Client: The target is a bacterial acyl carrier protein.

Its sequence is: MGGRDTCPDLPSRAGGEGSHLTRRRNLLAQGNTYDRLKKIIVEQLGVDEVDVKPEASFVDDLNADSLDLVELIMSLEEEFGMEISDEEAEKIKTVGDAQEYIEEHVA

The starting nanobody is: EVQLVESGGGLVQPGRSLTLSCAASGFAFASYIMGWYRQAPGKQRELVAAIIDTRTKYADSVKGRFTISRDNAKNSIYLQMNSLRPEDTALYYCAALSPATGAASYWGQGTQVTVSS

Here is the predicted structure of the unmutated complex.
């Protein structure tokens, strides 16, 4: 386990094939996850699909209030079978942040 | 100092009822969203019920059996648990959910519920 930080990194523009053990975002890991995430966001926040971009802030750009955030967290935990702590949730401010978190904790 | 103190847990037979209580202090209780979580041995902690203003949400596994309620005058929430099953055995936590993130800011110490013959 230790010393794995020196393992070859494959952060290619177009992701390589294969499994997602490297913790790199790759195209295979983004497909269905992002689509599922976007649908949850559209339904829970009542926003247009075109406004759901990786850089969009839930609060500032998508107008989520505190009730929306609780429902969002609950929906993500249920849909993807995970726990999201308050400390981790503070780091999830944009759609992209949520996608990265989910992809790192799925599988 | 923030405190969430759960009570009402215990050992009960399947099919029986329990009421859990959580008394809160040290924060603006009415401004927080409140919830009950549980964690069984070897499992992830899961949200059981939450109360958001007048709205409630429940895990599918407890719908129709559990009821969450809130009393802002007493800074308390309650979980009425009916028709208890062995799979409801867990440590039950009261939590104050952050209005800024939607995740829990404060946790209680937990009260044990054991459903067994």
């Amino acid at each position: 386990m230790g010393g794995r930080d020196t393992c070859p990194d494959l952060p290619s523009r177009a992701g390589g094939e294969g499994s997602h053990l490297t913790r790199r975002r790759n195209l295979l890991a983004q497909g269905n996850t992002y689509d599922r995430l976007k649908k949850i966001i559209v339904e829970q926040l009542g926003v247009d699909e075109v406004d759901v971009k990786p850089e969009a802030s839930f609060v500032d750009d998508l107008n989520a209030d505190s009730l929306d955030l609780v429902e969002l967290i609950m929906s993500l935990e249920e849909e993807f079978g995970m726990e999201i702590s308050d400390e981790e949730a503070e780091k999830i401010k944009t759609v992209g942040d949520a996608q990265e978190y989910i992809e790192e904790h799925v599988a | 100092e923030v405190q969430l103190v759960e009570s009402g847990g215990g050992l009960v037979q399947p099919g029986r009822s329990l009421t859990l209580s959580c008394a809160a202090s040290g924060f603006a209780f009415a401004s927080y969203i409140m919830g009950w979580y549980r964690q069984a041995p070897g499992k992830q902690r899961e949200l059981v019920a939450a109360i958001i203003d007048t709205r409630t949400k429940y895990a599918d596994s407890v719908k129709g059996r559990f009821t969450i309620s809130r009393d802002n005058a007493k800074n308390s929430i309650y979980l009425q648990m009916n028709s208890l099953r062995p799979e409801d055995t867990a440590l039950y936590y009261c939590a104050a959910l952050s209005p800024a993130t939607g995740a829990a800011s404060y946790w209680g110490q937990g009260t044990q519920v054991t459903v067994s013959s």

Consultant: Every structure and every effect on binding here is a computed prediction, not a measurement.

Client: Numbering sequentially along each chain, what does A to K at position 50 of the nanobody do?

Consultant: A50, in CDR2, has no consistent contact with the target. Predicted affinity falls sharply with this mutation, so the starting sequence remains the working design. The mutant cannot be placed reliably on the target. Possibly a long, charged lysine does not fit where alanine does.

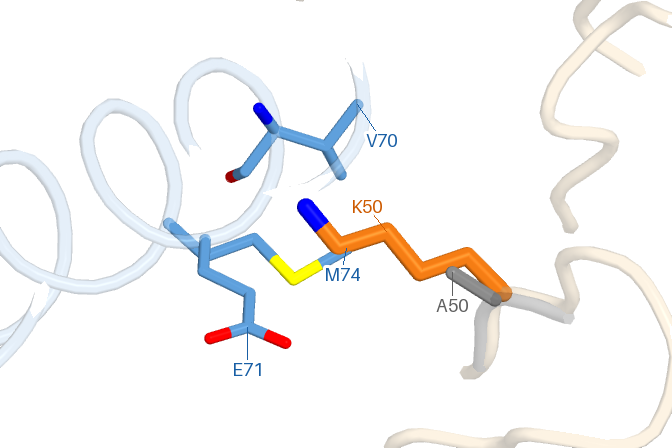
A to K at position 50, with the old side chain in gray, the new one in orange and target residues V70, E71 and M74 in blue. Throughout, dashed lines are the polar contacts of just the one model drawn; the text follows the consensus of the predictions, so the two can differ.

Client: What about T to I at position 101?

Consultant: T101, in CDR3, hydrogen-bonds to target D86 and rests against target A89 and E90. The mutant is far inferior by the score, and threonine stays. Its binding arrangement is uncertain, but isoleucine has no hydroxyl, so losing the hydrogen bond is a plausible cause.

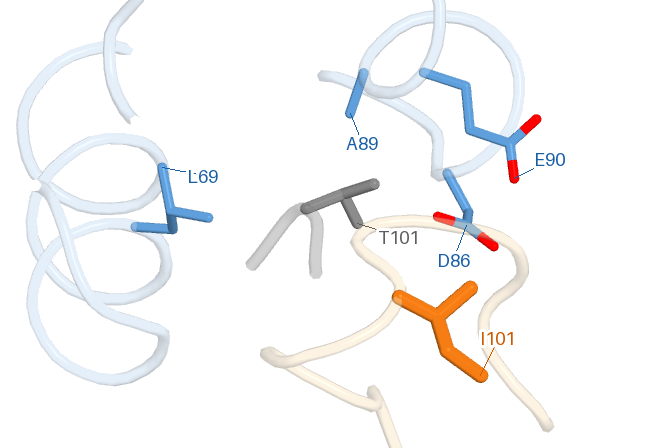
T to I at position 101, with target L69, D86, A89 and E90.

Client: And A to L at position 103?

Consultant: A103, also in CDR3, lies against target D86. Leucine is predicted to weaken binding and is not kept. There is no dependable model of its contacts, though the larger side chain may crowd the loop where it meets the target.

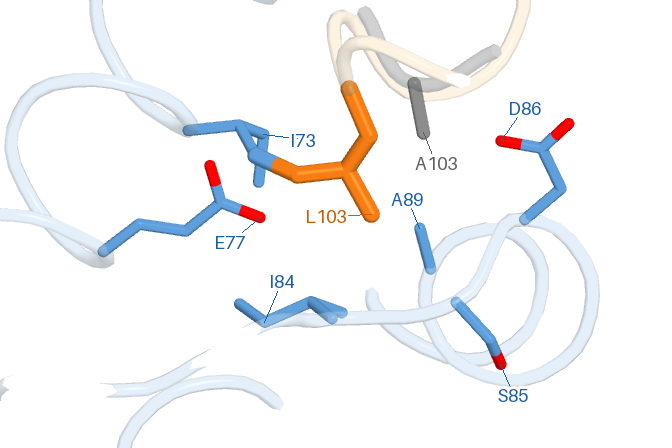
A to L at position 103, with target I73, E77, I84, S85, D86 and A89.

Client: How does A to R at position 100 fare?

Consultant: A100 in CDR3 only grazes target L69. Predicted affinity rises greatly, and this mutant becomes the working design. R100 forms a salt bridge with target E90. Its long, positive side chain probably helps by reaching an acidic group that alanine cannot engage.

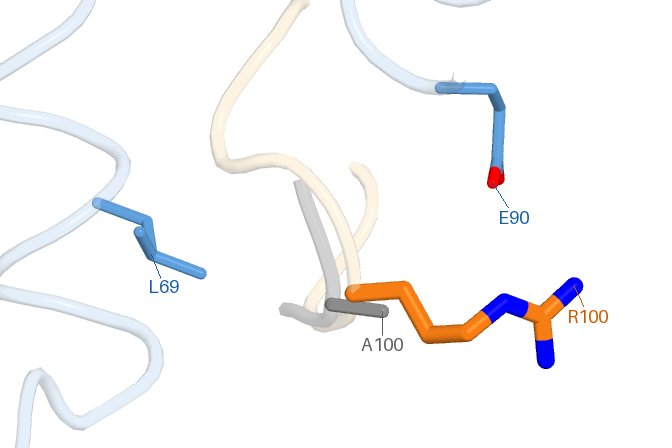
A to R at position 100, with target L69 and E90.

Client: What happens with G to A at position 102?

Consultant: G102 in CDR3 brushes target S66, L69, V70 and I73. The mutant underperforms badly in silico, so glycine is retained. No trustworthy complex emerges. The loop may pass too close to the target helix for a methyl group, or need a backbone shape that favors glycine.

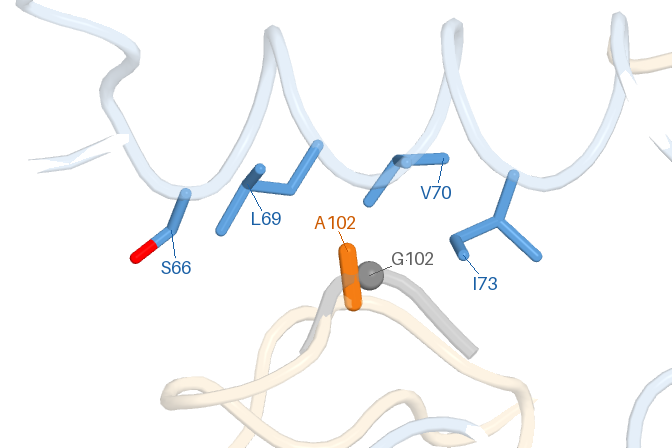
G to A at position 102, with target S66, L69, V70 and I73.

Client: And I to T at position 33?

Consultant: I33, in CDR1, sits against S66, L67 and V70 on that target helix. Predicted affinity is much lower with threonine, and I33 stays. The mutant's placement is unresolved, but a smaller, more polar residue would likely cover this mostly hydrophobic patch less well.

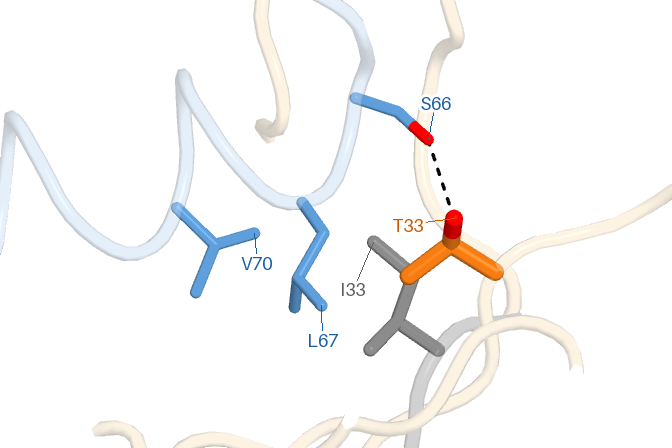
I to T at position 33, with target S66, L67 and V70.

Client: What does A to K at position 104 do?

Consultant: A104 in CDR3 makes only glancing contact with target D86. Lysine is predicted to weaken binding greatly and is dropped. Without a reliable bound structure, the cause is unclear. A positive charge near an acidic surface evidently does not guarantee a gain.

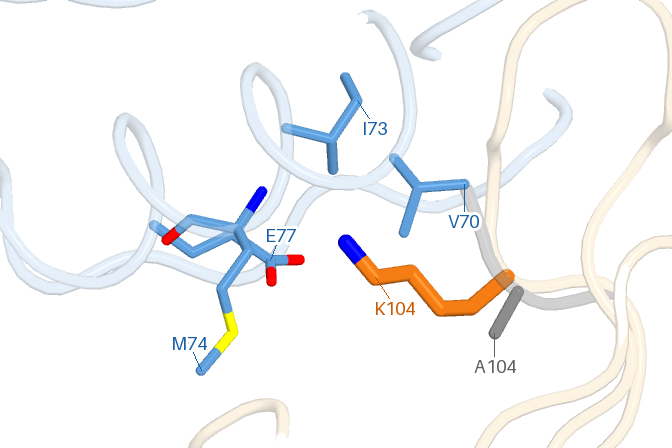
A to K at position 104, with target V70, I73, M74 and E77.

Client: How about L to I at position 97?

Consultant: L97 in CDR3 leans on target V70. The mutant is superior by the score, so I97 joins R100 in the working design. Isoleucine still meets V70, and the nanobody's framework residue Q44 gains a hydrogen bond to the backbone of target M82. Branching closer to the backbone may seat the nanobody a little differently, although the local contact alone does not explain the gain.

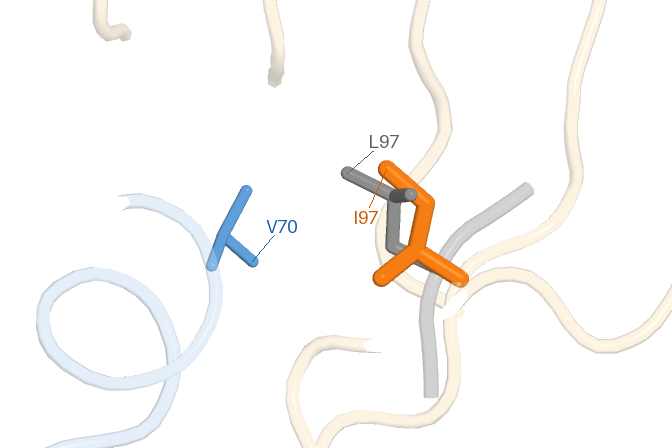
L to I at position 97, with target V70.

Client: What about A to S at position 103?

Consultant: The alanine still rests on target D86. With serine, predicted affinity falls steeply, and A103 is kept. S103 preserves that contact and adds hydrogen bonds to the backbone of target I84 and D86, so the contacts do not account for the loss. Perhaps stripping water from the hydroxyl costs more than the bonds repay. Together with the leucine result, this suggests a site for something both small and nonpolar.

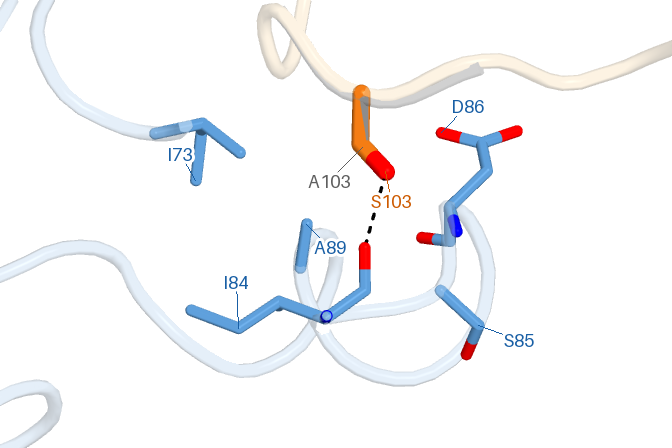
A to S at position 103, with target I73, I84, S85, D86 and A89.

Client: And I to E at position 52?

Consultant: I52, in CDR2, touches target L67. This mutant outperforms the working design in silico, and E52 is carried forward with I97 and R100. Glutamate keeps the L67 contact and adds a hydrogen bond to target S66. Its carbon stem probably replaces some of isoleucine's packing while its tip finds a polar partner, which could make a negative residue useful even against an acidic target.

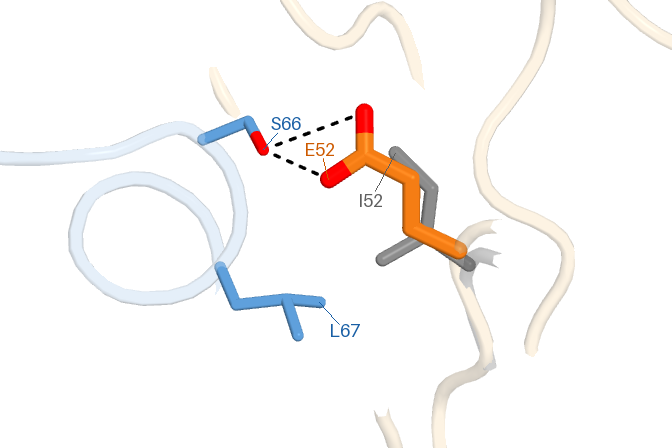
I to E at position 52, with target S66 and L67.

Client: What comes of S to Y at position 105?

Consultant: S105 in CDR3 lies against target D86 and hydrogen-bonds to it. Predicted affinity is lower with tyrosine, so serine remains. Y105 still touches D86 but loses the hydrogen bond, probably because its hydroxyl sits much farther from the backbone.

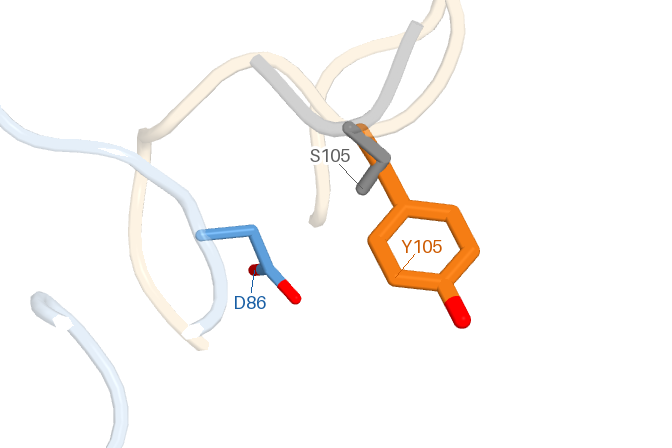
S to Y at position 105, with target D86.

Client: How does A to L at position 104 compare?

Consultant: A104 has just its faint contact with target D86. The mutant is inferior by the score and is set aside. Leucine also only skims D86, so the contacts give no clear reason. It may add hydrophobic surface with nothing to bury it against.

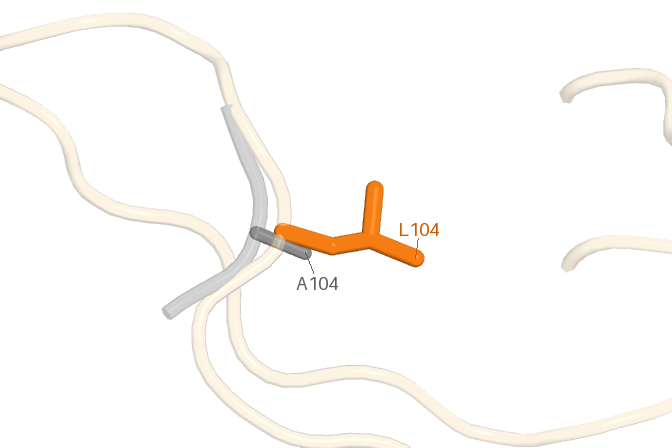
A to L at position 104, with no target residue close enough to be drawn.

Client: What does I to T at position 33 do now that E52 and I97 are present?

Consultant: I33 still covers target S66, L67 and V70. The mutation is again predicted to weaken binding greatly, and the working design is unchanged. T33 scarcely reaches those same residues, which supports the idea that this patch needs isoleucine's hydrophobic bulk.

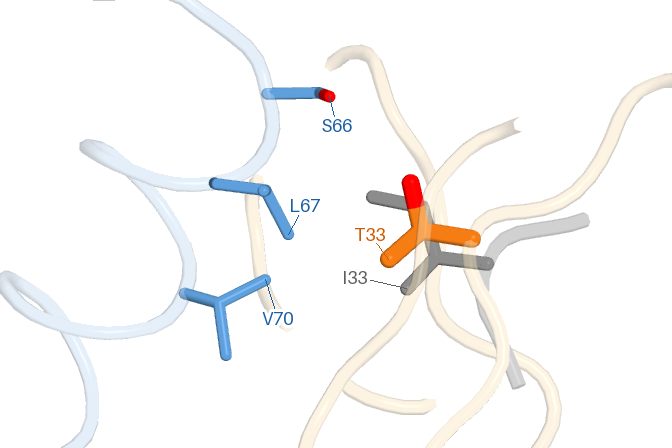
I to T at position 33, with target S66, L67 and V70.

Client: And A to Y at position 104?

Consultant: Tyrosine replaces the alanine that grazes target D86. The mutant underperforms in silico, so A104 stays. Y104 hydrogen-bonds to target E83, lies against E83 and S85, and forms a backbone-to-backbone hydrogen bond with D86. Elsewhere, nanobody A103 gains contact with target S85, while framework L47 loses contact with target V70. The new contacts may come at the expense of the fit on the helix. Lysine, leucine and tyrosine all trail alanine, which suggests that bulk is unwelcome here.

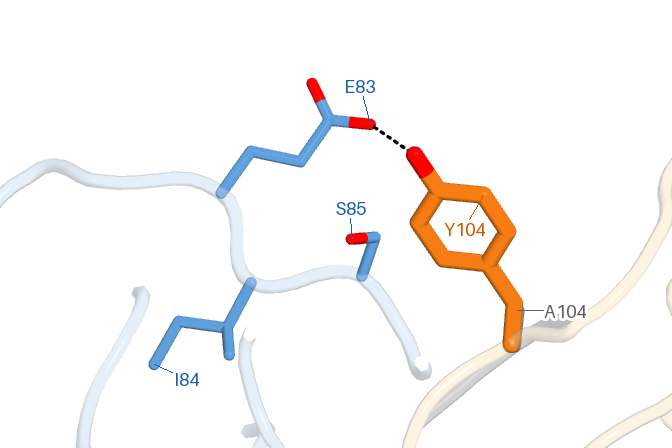
A to Y at position 104, with target E83, I84 and S85.

Client: What about G to A at position 102 in the current working design?

Consultant: Here G102 lightly touches target L69, V70 and I73. Predicted affinity is again far lower, and glycine is kept. A102 presses against L69 and V70, while nanobody Q44 loses the hydrogen bond it now makes to the backbone of target E77. The methyl group may act as a wedge, shifting the nanobody enough to disturb a distant contact.

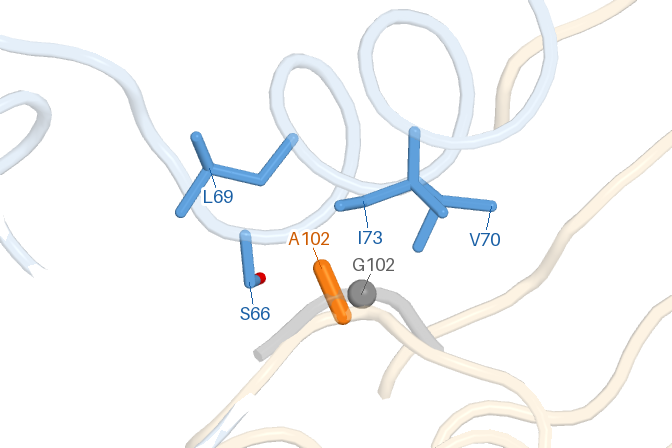
G to A at position 102, with target S66, L69, V70 and I73.

Client: And G to L at position 102?

Consultant: This is the same glycine, skimming target L69, V70 and I73. The leucine mutant is far inferior by the score and is not adopted. It has no convincing placement on the target. As with alanine, the likely problem is too little room or a backbone shape that suits glycine.

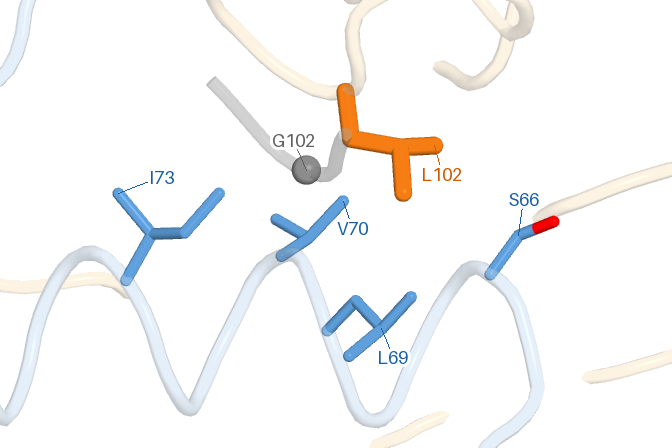
G to L at position 102, with target S66, L69, V70 and I73.

Client: Which design ranks highest overall?

Consultant: The one combining I to E at position 52, L to I at position 97 and A to R at position 100. Its predicted affinity is much higher than that of the starting nanobody, and its interface is modelled with confidence.

Its sequence is: EVQLVESGGGLVQPGRSLTLSCAASGFAFASYIMGWYRQAPGKQRELVAAIEDTRTKYADSVKGRFTISRDNAKNSIYLQMNSLRPEDTALYYCAAISPRTGAASYWGQGTQVTVSS

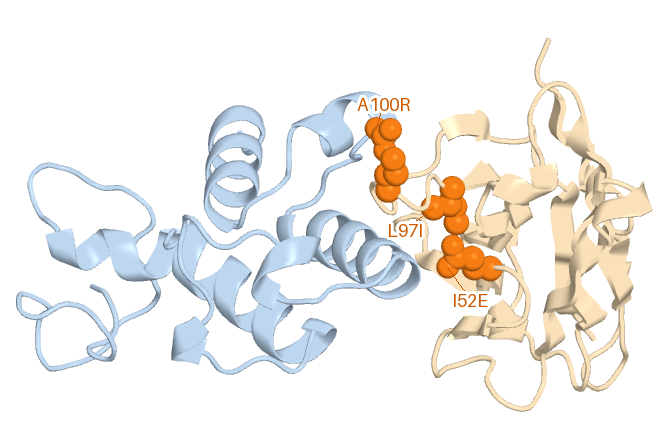
The whole final complex, with the target in pale blue, the nanobody in pale orange and the mutated side chains E52, I97 and R100 as orange spheres.

Client: So what does this target want from a binder?

Consultant: The predictions favor hydrophobic cover for target L67, V70 and M74, supplied by the nanobody's I33 and I97 and by framework Y37 and L47. Polar contacts surround that patch. Nanobody E52 hydrogen-bonds to target S66, and Q44 to the backbone of target E77. Salt bridges link nanobody R45 to target E77 and E83, R55 to target D65, and K57 to target D68 and E71. The framework residues, R55 and K57 are not varied here, so their roles rest on the modelled contacts alone.

In CDR3, the predictions favor short hydroxyl side chains at positions 101 and 105 to bond with target D86, glycine at 102, and alanine at 103 and 104. Arginine is strongly preferred to alanine at 100, although its salt bridge to target E90 is not among the final model's main contacts.

They argue against lysine at 50, a smaller polar residue at 33, giving up the hydrogen bonds to target D86, and enlarging positions 102 to 104, even when the larger residue makes new contacts.